The target is a DUF960 domain-containing protein from Ruminococcus.

Target sequence: MGYRFDGNKYITSGIEAEIPLAIQIMMFESLALMERKAGELDRLQVFRLTTTEKDGTFLLNIRHEQEIPEASMDFFMPVDAAINTKVYIIDDVDHVTMLLAEEY

Starting nanobody, numbered sequentially along its chain: QWQLVESGGGLVQAGGSLRLSCTASGFEFDLVWMGWYRQTAGNEREWVAFILLLGYAFYADSVEGRFTISRDNAKNTVYLQMNSLKPEDTAVYYCAATEPTDDPSDNPPYWGQGTPVTVSS

In silico complex, binder last:
């Protein structure tokens, strides 16, 4: 089987500073959706967050992807402020860490 | 493919309560993030509340402590319990749904038609 992501969950100070809590939890919840889609989870889960503005409203796109087995999916939600960054969730077996890609 | 139908709006006195419902059909509801938004004439839609897959709920500051969002996955329904209503809560209330997609050009979320709420003093 693939990685379980069942250890204690940690976030970095960069995540705490840049990513609203609702979106953090949404990304953790997306692991279950990826497992359903791909059949198993890779050790490294990648989230590409991009924001577009239309008619004064920000629309956040979260693209969740993994390499092996290859899979991706997108979510969209309205947000109050633009978020443009790349996030990892990594399973190190006894713990799970969410961090900005620039912190890796 | 999405159908979202809001209900439960109406006229209520300040200090009163209403419960809004949003019923979704045509998809796997337990895989959908749900939210409530509201809009007054001449203004943009304002976020009110959001509920995640496992039931974690988040609220705009203006409604926290007074409104409660909940979901019943068996009925494909999300609720907004609105207590201690103020005239400032007068708006058309919309539910919105976010679902994973393989086609990012679709640009969800999907919106219902809205249910009007009027709070009189």
């Amino acid at each position: 089987m693939g990685y379980r992501f069942d250890g204690n969950k940690y976030i970095t100070s960069g995540i705490e500073a840049e990513i609203p809590l609702a979106i953090q939890i949404m990304m953790f919840e997306s692991l279950a959706l990826m497992e359903r889609k791909a059949g198993e989870l890779d050790r490294l889960q990648v989230f590409r967050l991009t924001t577009t503005e239309k008619d004064g409203t920000f629309l956040l796109n979260i693209r969740h992807e993994q390499e092996i087995p290859e899979a991706s999916m997108d979510f969209f939600m309205p947000v109050d402020a633009a978020i443009n960054t790349k996030v990892y969730i990594i399973d190190d077996v006894d713990h799970v860490t969410m961090l900005l890609a620039e912190e890796y | 493919q999405w159908q979202l139908v809001e209900s439960g709006g109406g006229l209520v006195q300040a200090g009163g309560s209403l419960r809004l419902s949003c019923t979704a059909s045509g998809f796997e509801f337990d895989l959908v993030w749900m939210g409530w938004y509201r809009q007054t004439a001449g203004n943009e839609r304002e976020w009110v509340a959001f509920i995640l897959l496992l039931g974690y709920a988040f609220y705009a500051d203006s409604v926290e402590g007074r409104f409660t969002i909940s979901r019943d996955n068996a009925k494909n329904t999300v609720y907004l319990q609105m207590n201690s209503l103020k005239p400032e809560d007068t708006a058309v209330y919309y539910c919105a749904a976010t679902e994973p997609t393989d086609d990012p050009s679709d640009n969800p979320p999907y919106w219902g038609q809205g249910t009007p709420v009027t709070v009189s003093s």

Every structure and outcome here is a computed prediction, with no experimental measurement behind it.

How does Trp33Ile rate as a change to the binder? Beneficial, most likely, and it becomes the incumbent. In CDR1, tryptophan lies against the target's Met26, Leu33 and Phe75 and hydrogen-bonds to Glu29, whereas isoleucine keeps only Met26. The smaller side chain may let the binder settle differently: its Asp30 gains a salt bridge to target Arg36, and its Trp47 a hydrogen bond to target Asp80.

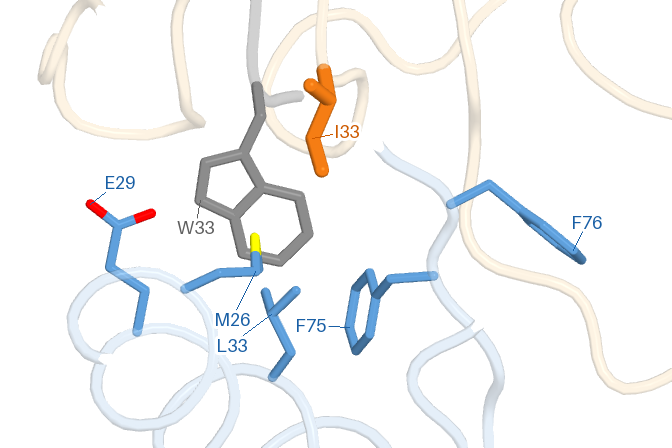
Trp33Ile, with the old side chain gray, the new one orange, and target residues including Met26, Glu29 and Phe75 blue. Only one of the repeated predictions is pictured each time, with dashes for its possible hydrogen bonds; the text counts only contacts that most of the models share.

Is Asp30Leu/Phe58Trp/Pro108Thr predicted to improve on the incumbent? No, it is a large step backward. Binder position 30 loses its salt bridge to target Arg36, position 58 in CDR2 loses target Pro78, and position 108 in CDR3 lets go of target Lys54 and Phe76. Any of these losses could contribute.

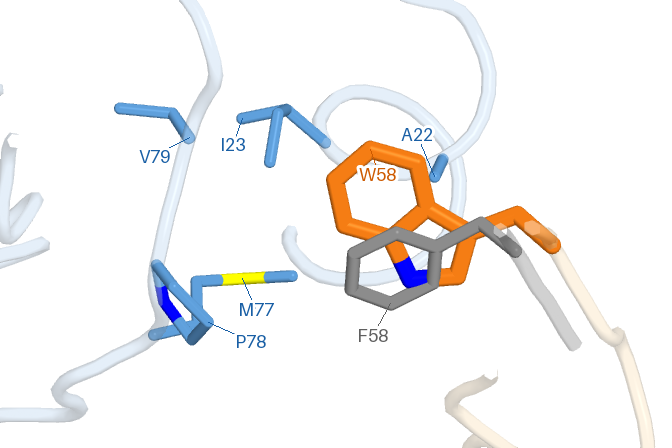
Phe58Trp beside target Ala22, Met77 and Pro78.

Is Tyr56Asp beneficial, detrimental or neutral? Strongly detrimental, by prediction. The CDR2 tyrosine covers Leu21, Ala22 and Ile25 on a target helix. Aspartate abandons that hydrophobic patch and puts a negative charge near target Glu29, probably adding repulsion to the lost packing.

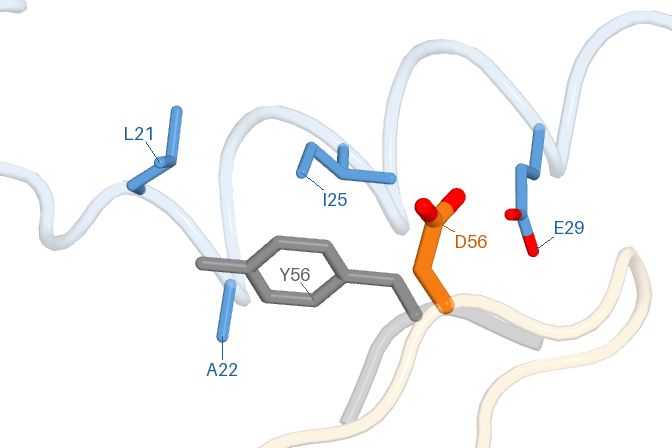
Tyr56Asp beside target Leu21, Ala22, Ile25 and Glu29.

What does Leu52Phe do to predicted binding? Considerable harm, most likely. This CDR2 leucine nestles against target Ile25 and Met26, and with phenylalanine the binder can no longer be placed reliably. Both side chains are hydrophobic, which suggests the ring has the wrong size or shape.

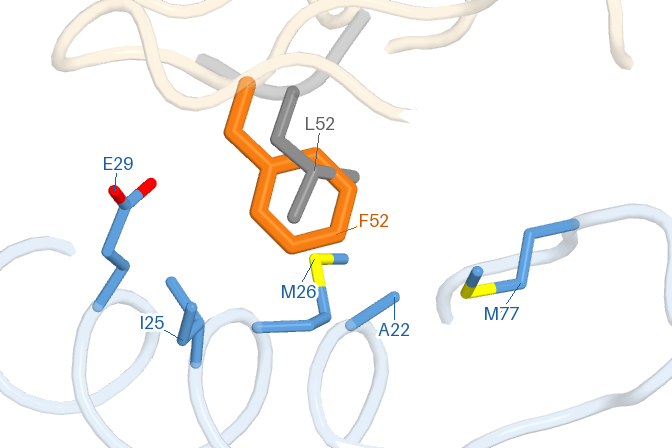
Leu52Phe among target Ala22, Ile25, Met26 and Met77.

Should we expect Phe58Lys to beat the incumbent? No, it falls far behind. The binder's phenylalanine spans target Ala22 on the helix and Met77 and Pro78 on a strand. Flexible, charged lysine finds no lasting contact, and seems poorly suited to this nonpolar surface.

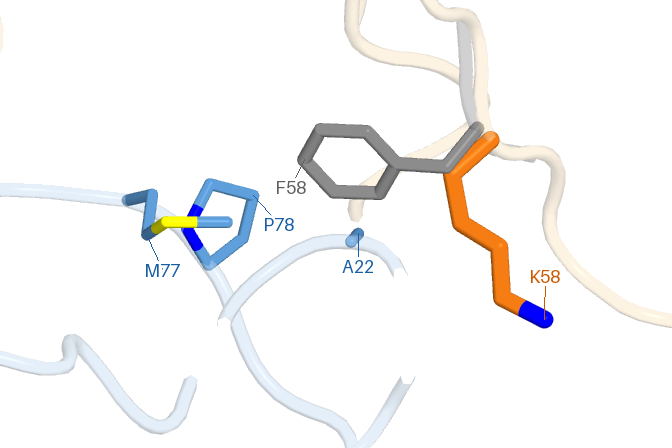
Phe58Lys beside target Ala22, Met77 and Pro78.

Which word fits Glu28Asp/Tyr56Asp/Thr98Asn: beneficial, detrimental or neutral? Detrimental, by a wide predicted margin. Binder Asp28 preserves the salt bridge to target Arg36, but Asp56 again trades helix packing for a charge near target Glu29. In CDR3, Asn98 still touches target Phe76 but lacks threonine's hydrogen bond to its backbone.

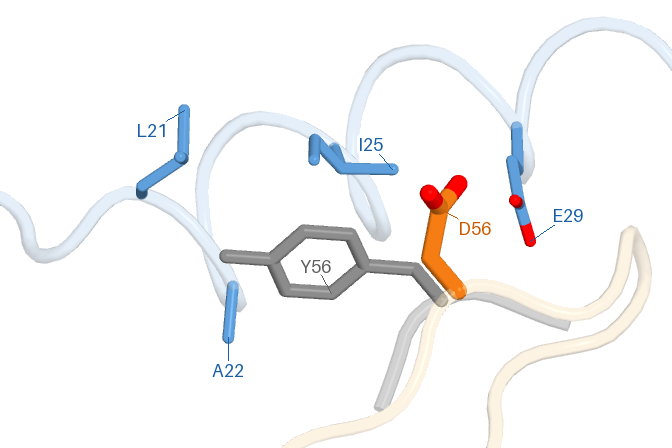
Tyr56Asp with target Leu21, Ala22, Ile25 and Glu29.

How should we rate Phe50Tyr/Tyr56Lys/Phe58His? Very harmful, most likely. The original CDR2 rings together cover target Leu21, Ala22, Ile25, Met77 and Pro78. Making all three more polar plausibly undermines that packing, though the candidate has no dependable modelled position from which to judge each change.

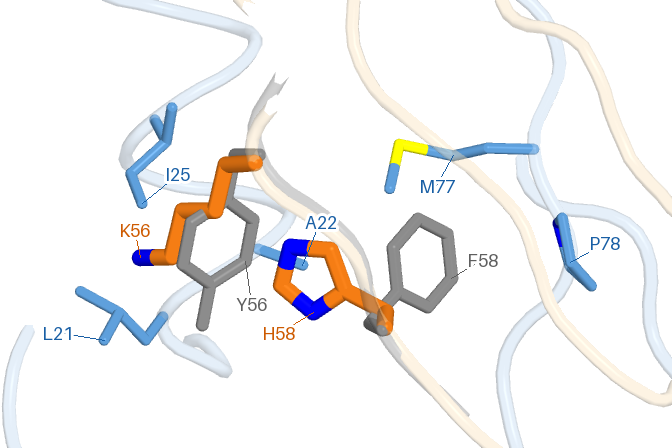
Phe58His and Tyr56Lys, overlaid on the incumbent's pose, near target Leu21, Ala22, Ile25, Met77 and Pro78.

Is Glu28Thr/Thr98Ser/Asn107Glu a predicted improvement? Yes, and all three changes carry forward. Binder Ser98 keeps the hydrogen bond to target Phe76's backbone, and binder Pro109 gains contact with target Leu59. Yet Thr28 gives up a salt bridge to target Arg36, and Glu107 a hydrogen bond to target Lys54, so the contacts do not readily explain the gain.

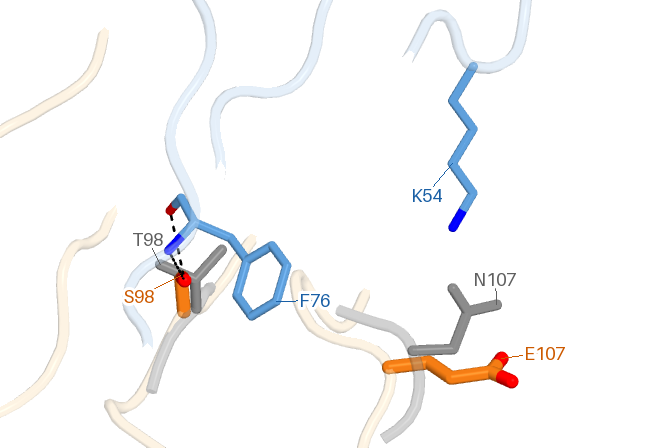
Thr98Ser and Asn107Glu with target Lys54 and Phe76.

Does Asp30Glu/Leu31Asp/Pro109Ile count as beneficial, detrimental or neutral? Beneficial, by prediction, making it the new incumbent. The salt bridge to target Arg36 moves along CDR1 from position 30 to Asp31, which also retains leucine's contact with target Leu33. Binder Ile109 rests on target Leu59, as proline does. Position 31 may be a better home for the acid, but the changes are not tested separately.

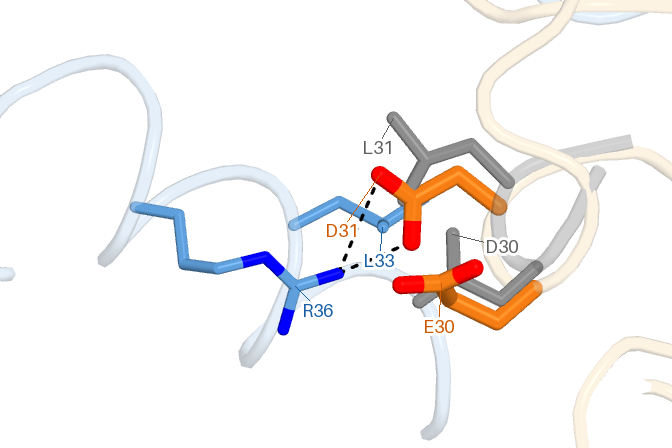
Leu31Asp and Asp30Glu beside target Leu33 and Arg36.

What is the likely effect of Ile33Arg/Leu54Trp/Thr101Ala? Severe harm, with no trustworthy binding arrangement predicted. In the incumbent, Ile33 touches target Met26, while the backbones of Leu54 and Thr101 hydrogen-bond to target Glu29 and Asp74, respectively. A charge beside methionine or extra bulk against the helix could be responsible.

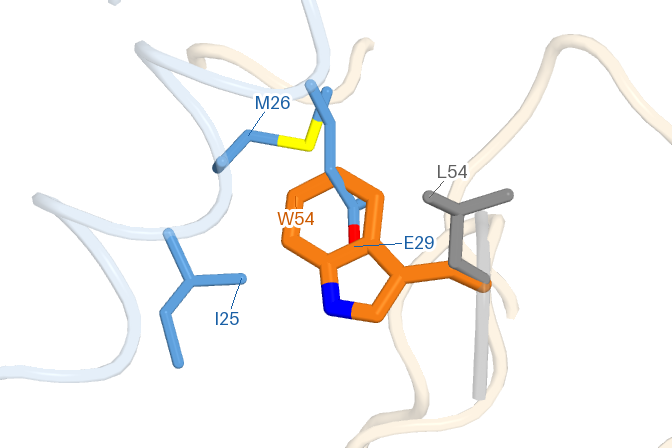
Leu54Trp, overlaid on the incumbent's pose, with target Ile25, Met26 and Glu29.

Does Val32Thr/Tyr56Asp/Pro108Tyr come out ahead in the predictions? No, it is a step backward. Binder position 32 makes no lasting contact either way, and Tyr108 adds target Leu59 to the existing Phe76 contact. That apparently cannot offset binder Asp56, which keeps target Ile25 but loses Leu21 and Ala22 and sits near Glu29's like charge.

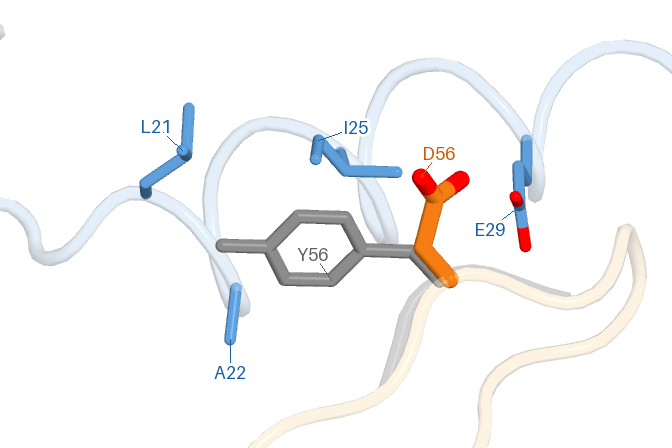
Tyr56Asp near target Leu21, Ala22, Ile25 and Glu29.

Would you call Phe50Trp/Phe58Ile/Ile109Val beneficial, detrimental or neutral? The prediction is detrimental. Binder Trp50 reaches target Met77 as well as Pro78, and Val109 keeps target Leu59, but Ile58 holds only target Ala22. The hydrogen bond from binder Trp47 to target Asp80 also disappears. A larger ring at 50 may be no substitute for phenylalanine at 58.

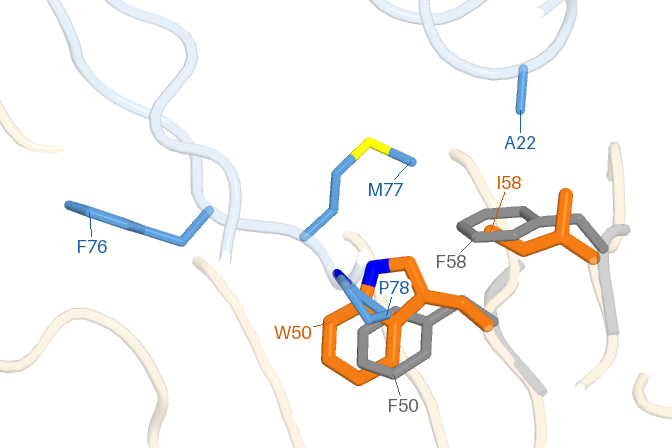
Phe58Ile and Phe50Trp with target Ala22, Met77 and Pro78.

How does Thr101Val/Pro108Tyr/Ile109Pro rate? Neutral, most likely, so the incumbent stays. Binder Val101 keeps the backbone-to-backbone hydrogen bond with target Asp74, which needs no side-chain hydroxyl. Tyr108 gains a hydrogen bond to target Phe76's backbone, while Pro109 only grazes target Leu59. The gains and losses may cancel.

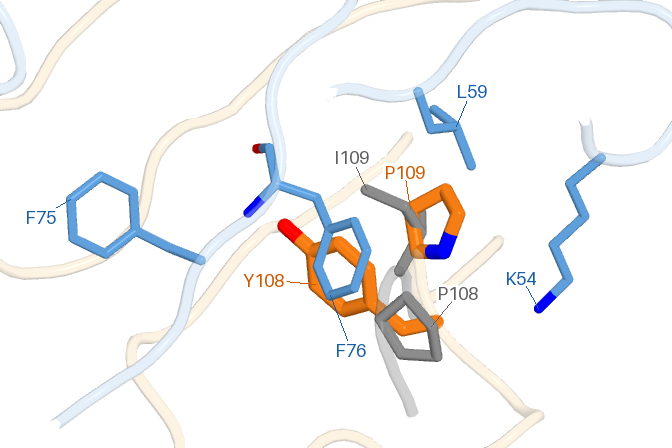
Pro108Tyr and Ile109Pro near target Lys54, Leu59 and Phe76.

Is Asp31Arg/Phe50Tyr/Ser98Ala expected to be an improvement? No, it is a major setback. Binder Arg31 replaces the salt bridge to target Arg36 with a like charge, and Ala98 lacks the hydroxyl that bonds to target Phe76. Tyr50 shifts from target Pro78 to Met77. Repulsion and the missing hydrogen bond are both plausible causes.

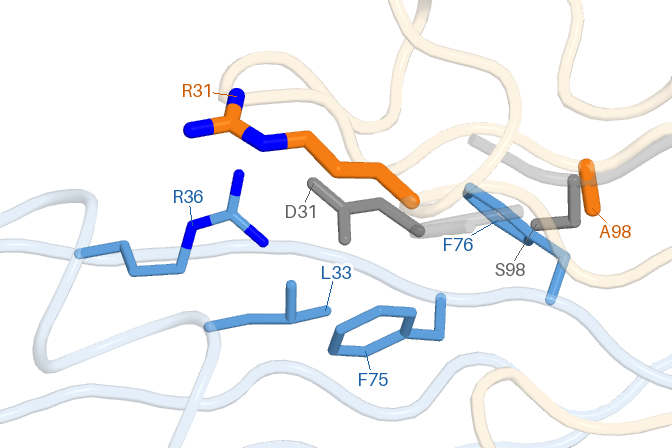
Asp31Arg and Ser98Ala with target Leu33, Arg36 and Phe76.

Is Leu52Asn helpful, harmful or neutral? Very harmful, by prediction, leaving the binder's placement uncertain. Leucine fits against target Ala22, Ile25 and Met26, where a polar amide would probably lack partners. Together with the phenylalanine result, this suggests that the site needs both hydrophobicity and a leucine-like shape.

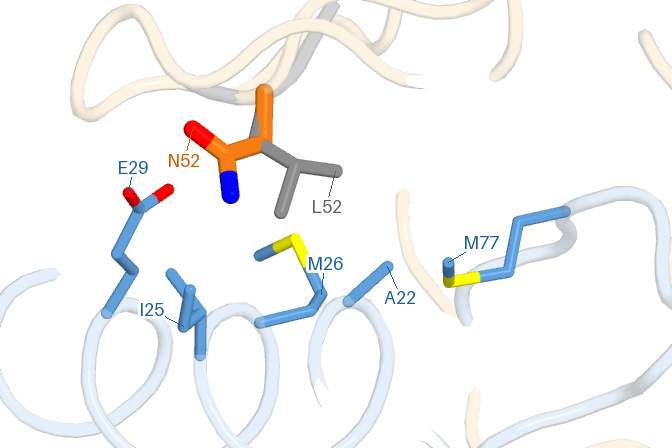
Leu52Asn, overlaid on the incumbent's pose, among target Ala22, Ile25 and Met26.

What does Ser98Val/Asp102Ala/Ile109Leu do to modelled binding? A great deal of harm, most likely. Each change removes a CDR3 interaction: the hydrogen bond to target Phe76 at 98, the salt bridge to target Lys37 at 102, and the contact with target Leu59 at 109. Their shares of the damage cannot be separated.

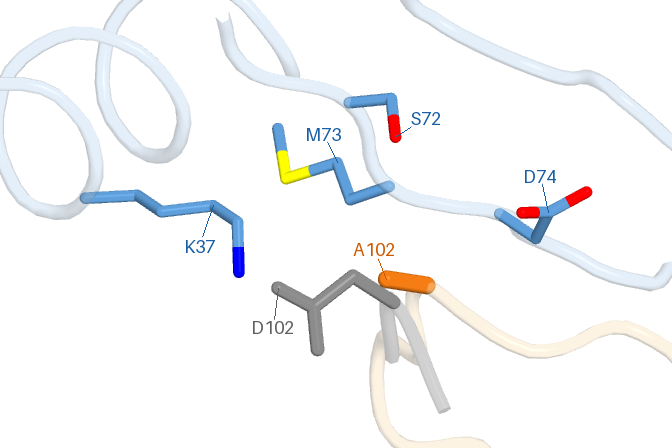
Asp102Ala near target Lys37, Ser72 and Met73.

Is Tyr56Asp/Pro108Arg/Ile109Pro predicted to overtake the incumbent? No, it loses ground. Binder Arg108 and Pro109 still touch target Phe76 and Leu59, respectively. Asp56 is the likeliest culprit, since it again sheds target Leu21 and Ala22 and lies near Glu29, and the same change fares badly alone.

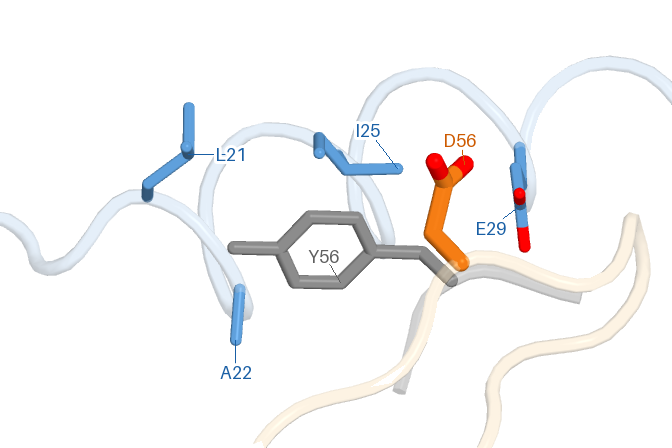
Tyr56Asp alongside target Leu21, Ala22, Ile25 and Glu29.

The best design overall carries Glu28Thr/Asp30Glu/Leu31Asp/Trp33Ile/Thr98Ser/Asn107Glu/Pro109Ile. It is predicted to be far better than the starting nanobody, and its interface is modelled with confidence.

Final sequence: QWQLVESGGGLVQAGGSLRLSCTASGFTFEDVIMGWYRQTAGNEREWVAFILLLGYAFYADSVEGRFTISRDNAKNTVYLQMNSLKPEDTAVYYCAASEPTDDPSDEPIYWGQGTPVTVSS

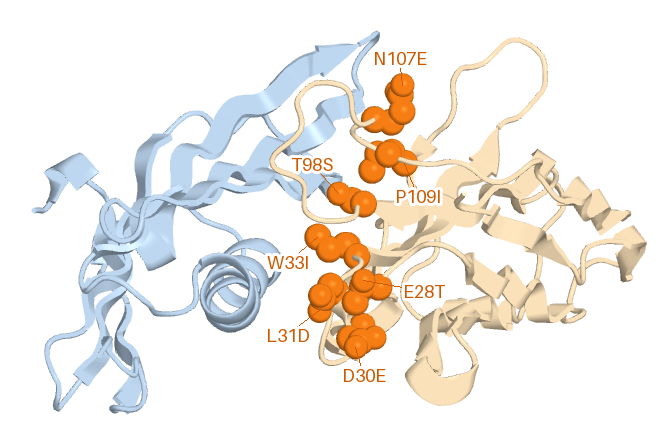
The final complex, with the target pale blue, the binder pale orange, and side chains that differ from the start as orange spheres.

So what does this target want from a binder? The predictions favor a hydrophobic CDR2: leucine at 52 against target Ile25 and Met26, tyrosine at 56 over target Leu21, Ala22 and Ile25, and phenylalanine at 58 linking the helix to target Met77 and Pro78. The backbone at binder positions 53 and 54 supplies hydrogen bonds to target Glu29.

In CDR1, they favor isoleucine over tryptophan at 33, along with an acid that reaches target Arg36, as Asp31 does. In CDR3, the favored design has a small hydroxyl side chain at 98 for target Phe76's backbone, backbone pairing between 101 and target Asp74, an acid at 102 for target Lys37, and nonpolar contacts from 108 and 109 to target Phe76 and Leu59. The evidence for position 31 and CDR3 comes from combined changes, so it is less direct.

The predictions argue against charges at 56 or 58 and against a bulky ring or polar amide at 52. More tentatively, they also discourage placing a positive charge beside target Arg36 or stripping the polar groups from binder positions 98 and 102.